# Minibinder substitutions against a YCII-related domain

The target is a YCII-related domain-containing protein from Cellulomonas.

Target sequence: MSTTTTWTVLLYGDEASWKALDGPALEALDASHRTFVARCAADGHEILASEQLEYAATARVVRRSAGRPAAPTDGPFAETAEQLGGFYLVRTADGVALAQLVAEVLTEDADIRPSVDHSA

Starting 91-residue binder: SMKEKLEEILKELEELEKRAKKAEKKKEAGEKGLEKEAEEIYKILKRLIKEVIELLGQPFFAFFSDESKKEHSKGYVETLKAVVQAALARQ

Folding the sequences together gives this model.
């Protein structure tokens, strides 16, 4: 009997590069995600949630500075080349295999970590 | 039963897959006037995606745009078929 764990797959990329994709390149990106979904189903990785985020400029950002109340501001949160673009939340018995699948099939950079289990 | 519902959906997906493949070949051959067939295929695909999400509790297609589903419906039908087949194998 295999114990399942929930893993969070955070997907990152350069927004300028994403905005520059033409139709065929955008379809290739979508096709890689369709392959990921099909492979998760075949391999027993259960997708619990997923979202594609709007570009970081649409975000509302809340920061704390020396205990001062801060009104939300516009994004991006971080002044970095890569921005968070989306995520999958995945329940699986084999998170190492899940990470290998992400590397094999998807083209985004990814941070893939088990979620903290708070069940008592 | 869930198995019976998934089997019904699989039959619909197999028929939709044939429609989508035929439409794609006609488009590649330069045939015009395919917009209504593409829209009808998309409407059926959208309904079937919703039904599978509700049955499995997995929102696996929330990541994808409606324009992509319409423009490339064959790929989404094939993916949804694979999802349903995997779920049936576990029944």
């Amino acid at each position: 009997m295999s114990t399942t764990t929930t893993w969070t797959v955070l997907l990152y990329g350069d927004e300028a590069s994403w905005k520059a994709l033409d139709g065929p390149a955008l379809e290739a990106l979508d096709a890689s995600h369709r392959t990921f979904v099909a492979r998760c189903a075949a391999d027993g990785h259960e997708i619990l949630a997923s979202e594609q985020l709007e570009y970081a400029a649409t975000a509302r950002v809340v920061r704390r500075s020396a205990g001062r109340p801060a009104a939300p501001t516009d994004g991006p949160f971080a002044e970095t080349a890569e921005q968070l673009g989306g995520f999958y939340l995945v329940r699986t018995a084999d998170g190492v295999a899940l990470a290998q699948l992400v590397a094999e099939v998807l083209t985004e950079d990814a941070d893939i970590r088990p979620s903290v289990d708070h069940s008592a | 039963s869930m198995k019976e519902k998934l089997e019904e959906i699989l039959k619909e997906l197999e028929e939709l897959e044939k429609r989508a493949k035929k439409a794609e070949k006609k488009k590649e051959a330069g045939e015009k006037g395919l917009e209504k067939e593409a829209e009808e295929i998309y409407k059926i695909l959208k309904r079937l995606i919703k039904e599978v999400i509700e049955l499995l509790g997995q929102p696996f297609f929330a990541f994808f745009s409606d324009e992509s589903k319409k423009e490339h419906s064959k790929g989404y039908v094939e993916t949804l078929k694979a999802v349903v087949q995997a779920a049936l194998a576990r029944q």

Every structure and outcome here is a computational prediction, not a laboratory measurement.

## Round 1: F63L, A86L

The starting design is the first template. Binder loop residue F63 rests against target L11, H33, E51, Q52, G86 and Y88, while binder A86, in helix 3, touches target A41. The predicted binding outlook for F63L with A86L is strongly negative. No reliable pose emerges. Leucine may underfill the ring's site or crowd target A41.

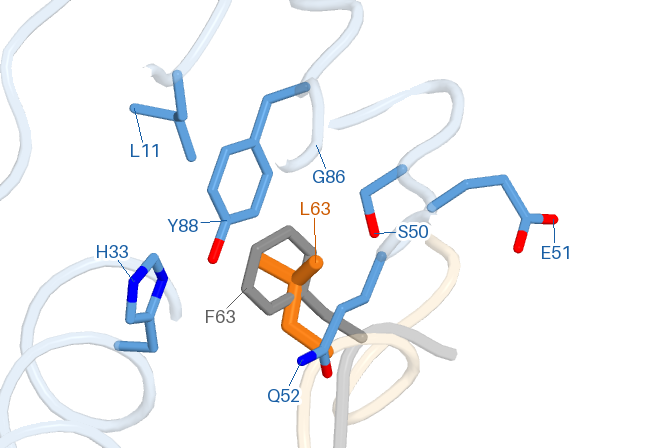
F63L near target L11, H33 and Y88, with the old side chain gray, the new one orange and target residues blue. Each close-up shows one of several predicted models, with close polar atoms joined by dashes; the description keeps to bonds found in a majority of the models.

## Round 2: A62V, F64Y

In the binder loop, A62 grazes target S50, and F64 lies against target D30, H33 and R34. The computed effect of A62V with F64Y is very unfavorable. The binder has no dependable placement, perhaps because a branched side chain or an added hydroxyl does not fit.

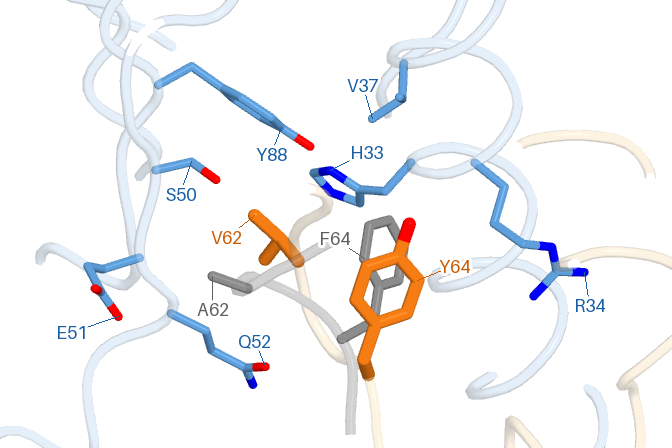
F64Y and A62V near target H33, R34 and S50.

## Round 3: A23Y, P59V, E71L, T79D

Binder P59, in the loop, contacts target L48 and A49, and binder T79, in helix 3, contacts target R34 and V37. Binder A23 and E71 make no lasting contact. After these four substitutions, predicted affinity falls sharply and the pose is uncertain. Aspartate beside hydrophobic target V37 is one possible cause.

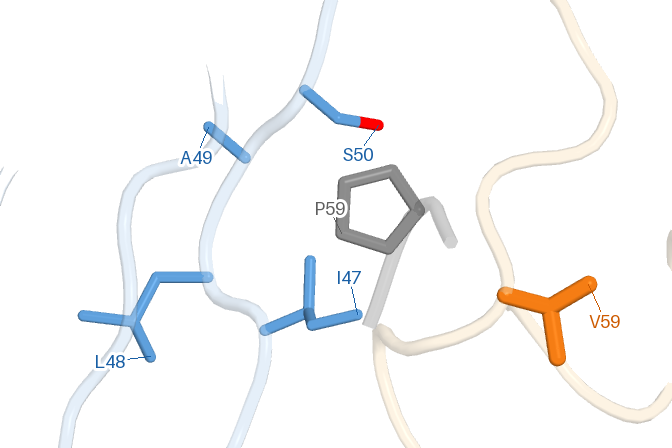
P59V, overlaid on the template's pose, near target L48 and A49.

## Round 4: F63I, V83A

These replace the binder's F63 ring and its helix 3 contact from V83 to target A41. As modeled, the pair appears to impair binding severely, leaving no credible pose. Both remove hydrophobic bulk, which may leave gaps.

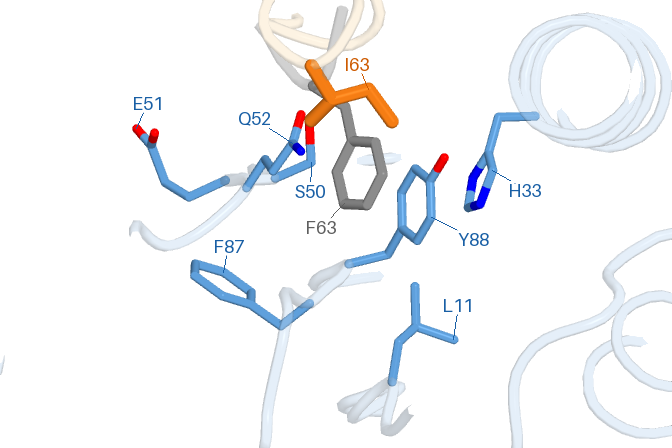
F63I near target L11, H33 and Y88.

## Round 5: F63Y, S68Y

Binder F63 sits between the target's helix and strands, and binder S68, in helix 3, hydrogen-bonds to target D30. Built into the template, F63Y and S68Y loosen predicted binding.

Binder Y63 gains hydrogen bonds to target Q52 and the F87 backbone but leaves L11 and E51. Binder Y68 trades its hydrogen bond for packing against target L26 and D30, and binder F64 loses target H33. The lost contacts may outweigh the gains.

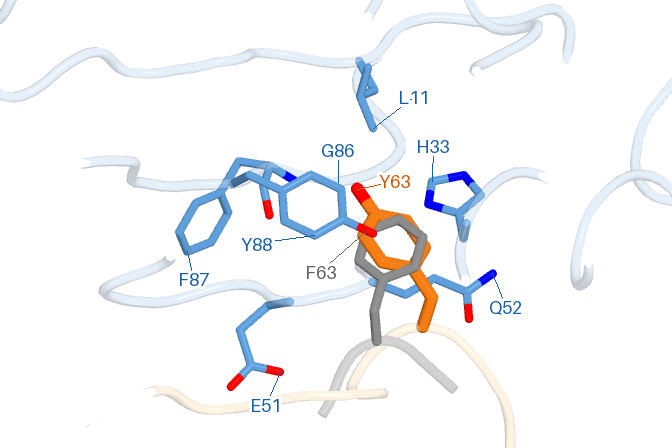
F63Y near target H33, Q52 and F87.

## Round 6: A62V, G75R

Binder A62 only brushes target S50, as binder G75 in helix 3 does target R34. Consider A62V with G75R, which is expected to worsen binding greatly. The pose is unresolved. A62V recurs from round 2, making crowding a suspect, but the new arginine could also repel target R34.

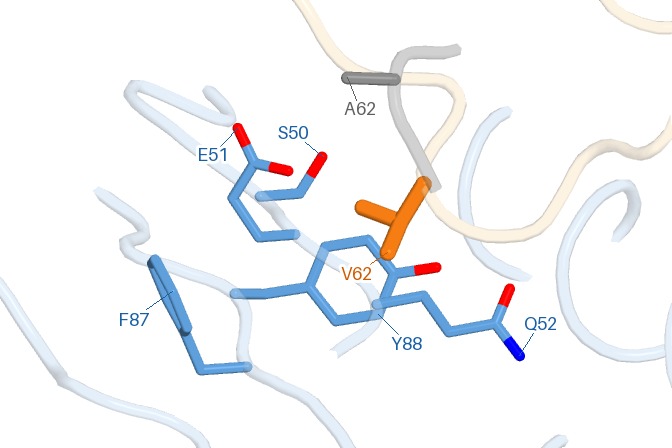
A62V, overlaid on the template's pose, near target S50 and Q52.

## Round 7: I53E, T79D

Binder I53, in helix 2, has no persistent target contact, while binder T79 meets target R34 and V37. The modeled outlook for I53E with T79D is strongly negative, with no trustworthy pose. Aspartate may again suit target V37 poorly, or I53E may disturb the binder's fold.

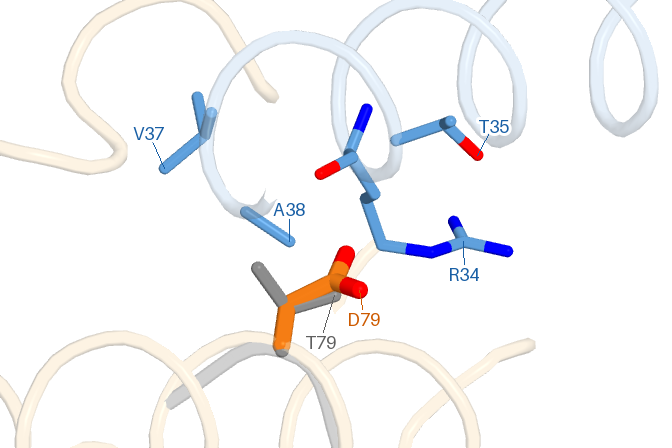
T79D, overlaid on the template's pose, near target R34 and V37.

## Round 8: F63W, Y76D

Binder F63 reaches target L11 and Y88, and binder Y76, in helix 3, leans on target R34. The predicted effect of F63W with Y76D is very unfavorable. No convincing pose forms. Tryptophan may lack room in this loop, or losing the ring at binder position 76 may be costly.

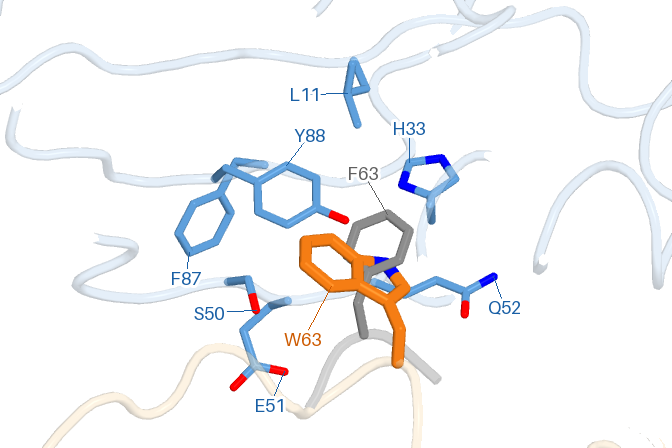
F63W, overlaid on the template's pose, near target L11, H33 and Y88.

## Round 9: T79S, A86N

On binder helix 3, T79 touches target R34 and V37, and A86 touches target A41. As a result of T79S and A86N, computed affinity drops steeply and the placement becomes unreliable. Both make hydrophobic contacts more polar, which may explain the loss.

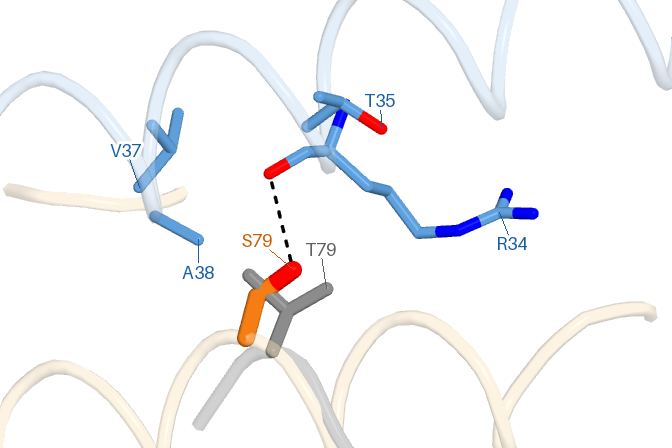
T79S near target R34 and V37.

## Round 10: A62G, F63W

Binder A62 skims target S50, next to the F63 ring. In the model, A62G with F63W appears to enhance binding, and this design becomes the template.

Binder G62 hydrogen-bonds through its backbone to target S50. Binder W63 keeps the old ring's contacts, adds target S50 and F87, and hydrogen-bonds to the F87 backbone. Binder F60 picks up target I47, while binder Q58 loses its hydrogen bond there.

Tryptophan offers a broader surface and an NH donor, and glycine may let the loop accommodate it. The contrast with round 8 could reflect either that glycine or the retained binder Y76.

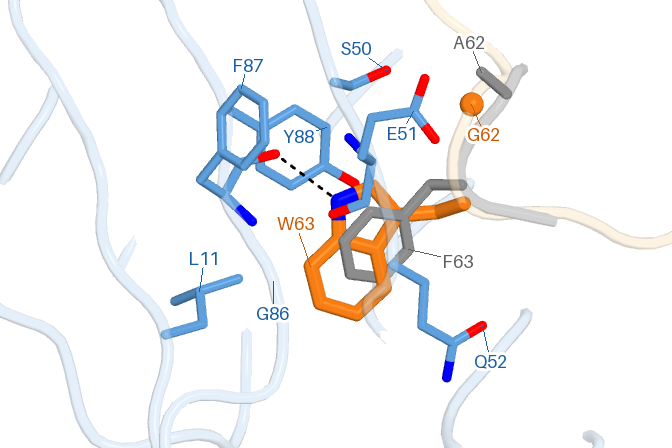
F63W and A62G near target S50, F87 and Y88.

## Round 11: F64I, S68R

Binder F64 covers target D30, H33 and R34, and binder S68 hydrogen-bonds to target D30. Introduced into the template, F64I and S68R greatly loosen predicted binding. Binder R68 forms a salt bridge with target D30, but I64 has no stable contact. The charge pair probably cannot compensate for the missing ring.

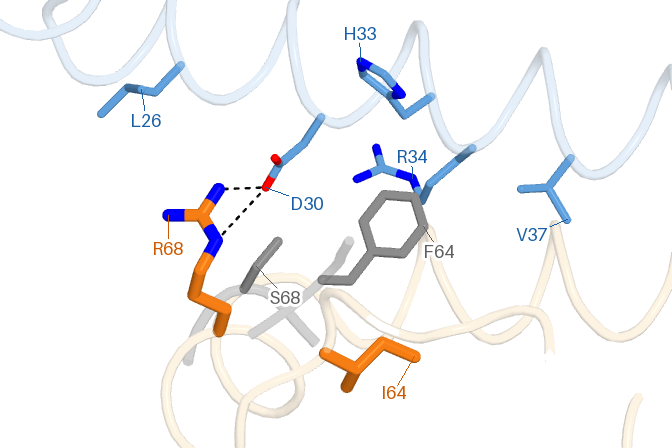
S68R and F64I near target D30, H33 and R34.

## Round 12: A82K, R90M

On binder helix 3, A82 grazes target A38, and R90 hydrogen-bonds to the target A41 backbone. This pair tends to worsen binding in the prediction. Binder K82 rests on target A38, while M90 only brushes target A41 and G44. Methionine cannot replace arginine's hydrogen bond, which may contribute.

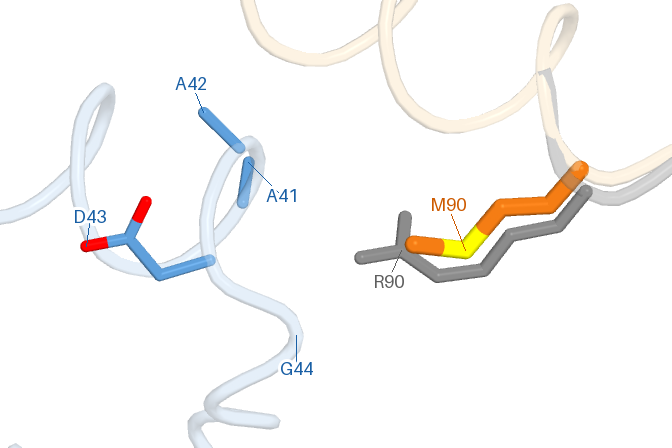
R90M near target A41 and G44.

## Round 13: F61I, F64Y, Y76K, V83Y

All four binder residues face the target helix: F61 at V37, F64 at D30, H33 and R34, Y76 at R34, and V83 at A41. The computed outlook for the set is strongly negative, and no pose is dependable. Lysine may repel target R34, but the four effects cannot be separated.

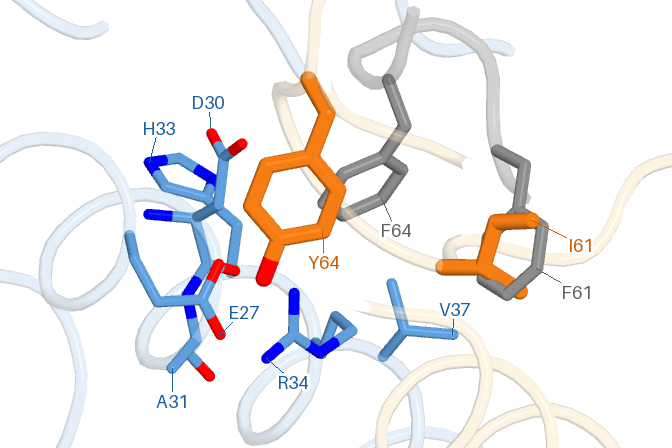
F64Y and F61I, overlaid on the template's pose, near target H33, R34 and V37.

## Round 14: H72L, A86Y

On binder helix 3, H72 contacts target E27 and A86 contacts target A41. The modeled effect of H72L with A86Y is very unfavorable.

Binder L72 touches target E27 and D30, Y86 touches target A41 and A42, and binder P59 loses its backbone hydrogen bond to target S50. Leucine may be a poor partner for two acids, though the contacts do not clearly explain so large a loss.

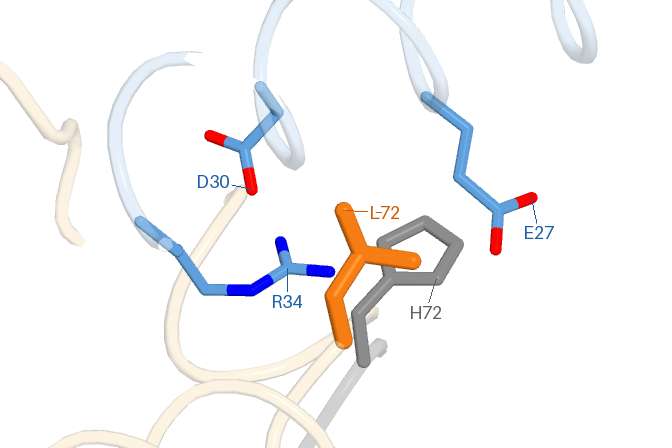
H72L near target E27 and D30.

## Round 15: G62Q, W63Y, G75D, V83L

Binder G62 and W63 hydrogen-bond to target S50 and F87 respectively, G75 brushes target R34, and V83 touches target A41. With these four substitutions, expected affinity decreases sharply and no reliable pose remains. Replacing both residues introduced in round 10 is a plausible cause.

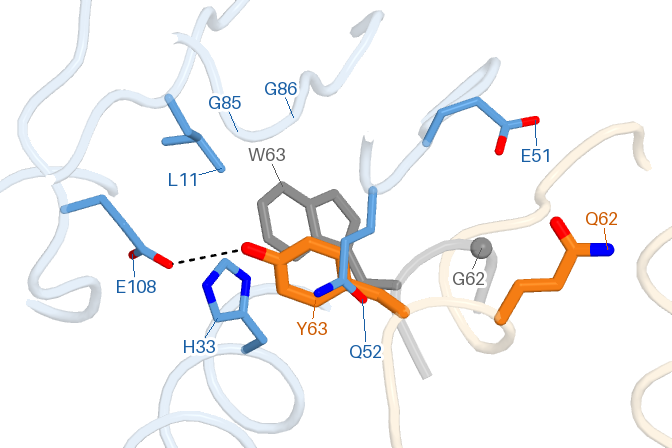
W63Y and G62Q near target L11, H33 and Q52.

## Round 16: P59V, Y76F

Binder P59 contacts target L48 and hydrogen-bonds through its backbone to target S50, while binder Y76 lies against target R34. Modeled together, P59V and Y76F appear to enhance binding, and both enter the template.

Binder V59 makes backbone-to-backbone hydrogen bonds with target I47 and S50. Binder F76 keeps target R34, and W63 gains target G85. Unlike proline, valine has a backbone NH, which may help the loop pair with the target strand. Round 3's result may therefore owe more to its other substitutions or its earlier template.

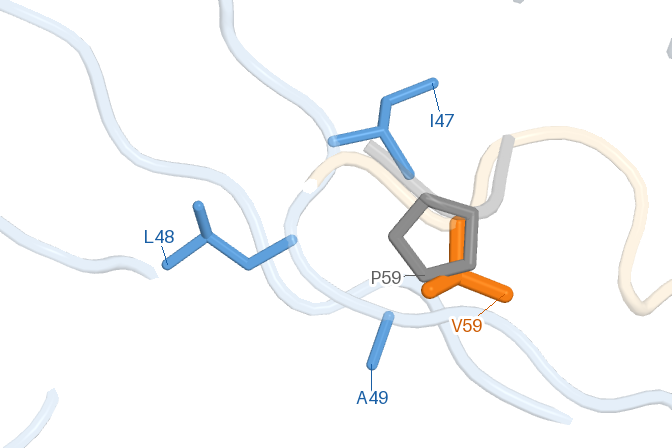
P59V near target I47, L48 and A49.

## Round 17: A23F, V59Y, F60M, G75E

Binder V59 pairs with the target strand, F60 contacts target V37 and I47, and G75 grazes target R34. Binder A23, in helix 1, has no lasting contact. Added to the template, the four substitutions tighten predicted binding and are kept.

Binder Y59 pairs with the backbone of target L48 and S50 and lies across A49, S50 and E51. Binder M60 keeps target I47 and adds a backbone hydrogen bond to target S50. Binder E75 forms a salt bridge with target R34, which binder H72 now also touches. Binder F23 stays off the interface, and R90 loses its hydrogen bonds to the target A41 and A42 backbone. Broader strand coverage and the new charge pair may both contribute.

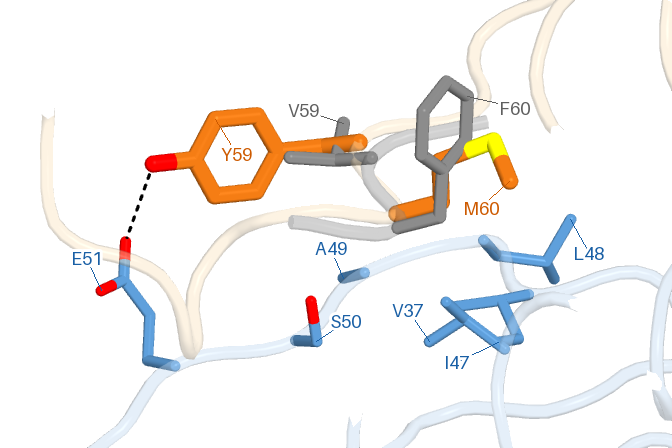
V59Y and F60M near target I47, A49, S50 and E51.

## Final design

The round 17 design is the best overall and is predicted to bind far better than the start, with a confidently modeled interface. It carries A23F, P59Y, F60M, A62G, F63W, G75E and Y76F.

Final binder: SMKEKLEEILKELEELEKRAKKFEKKKEAGEKGLEKEAEEIYKILKRLIKEVIELLGQYMFGWFSDESKKEHSKEFVETLKAVVQAALARQ

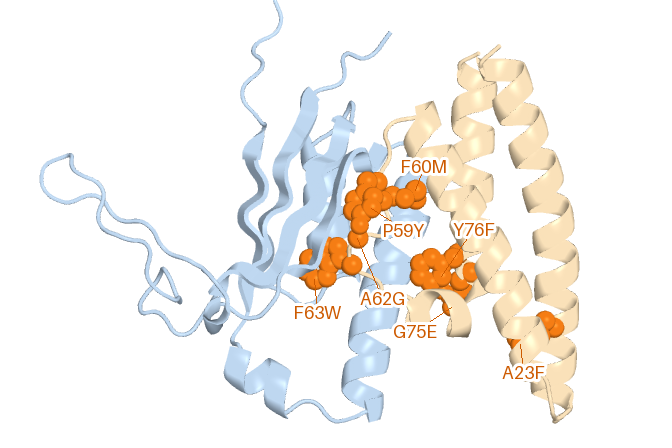
The final complex, with the target pale blue, the binder pale orange and side chains that differ from the start as orange spheres.

## What the predictions favor

The predictions favor a binder loop that pairs with the target strand from I47 to Q52, with a non-proline residue such as tyrosine at 59, a hydrophobic residue at 60 and glycine at 62. Binder position 63 suits a large aromatic, with tryptophan beside that glycine reaching target L11, H33 and Y88 and hydrogen-bonding to the F87 backbone. Phenylalanines at binder positions 61 and 64 cover target V37 and the adjoining helix surface.

On binder helix 3, the favored arrangement has S68 bonding to target D30, H72 to target E27, and R90 to target E46. Binder E75 and an aromatic at 76 meet target R34, while binder T79 sits on target V37 and A38.

The predictions argue against aliphatic residues at binder positions 63 and 64, side chains larger than alanine at 62, charge at 76 or 79, positive charge at 75, and enlarging A86. Every round combines substitutions, so these position-by-position preferences remain inferences.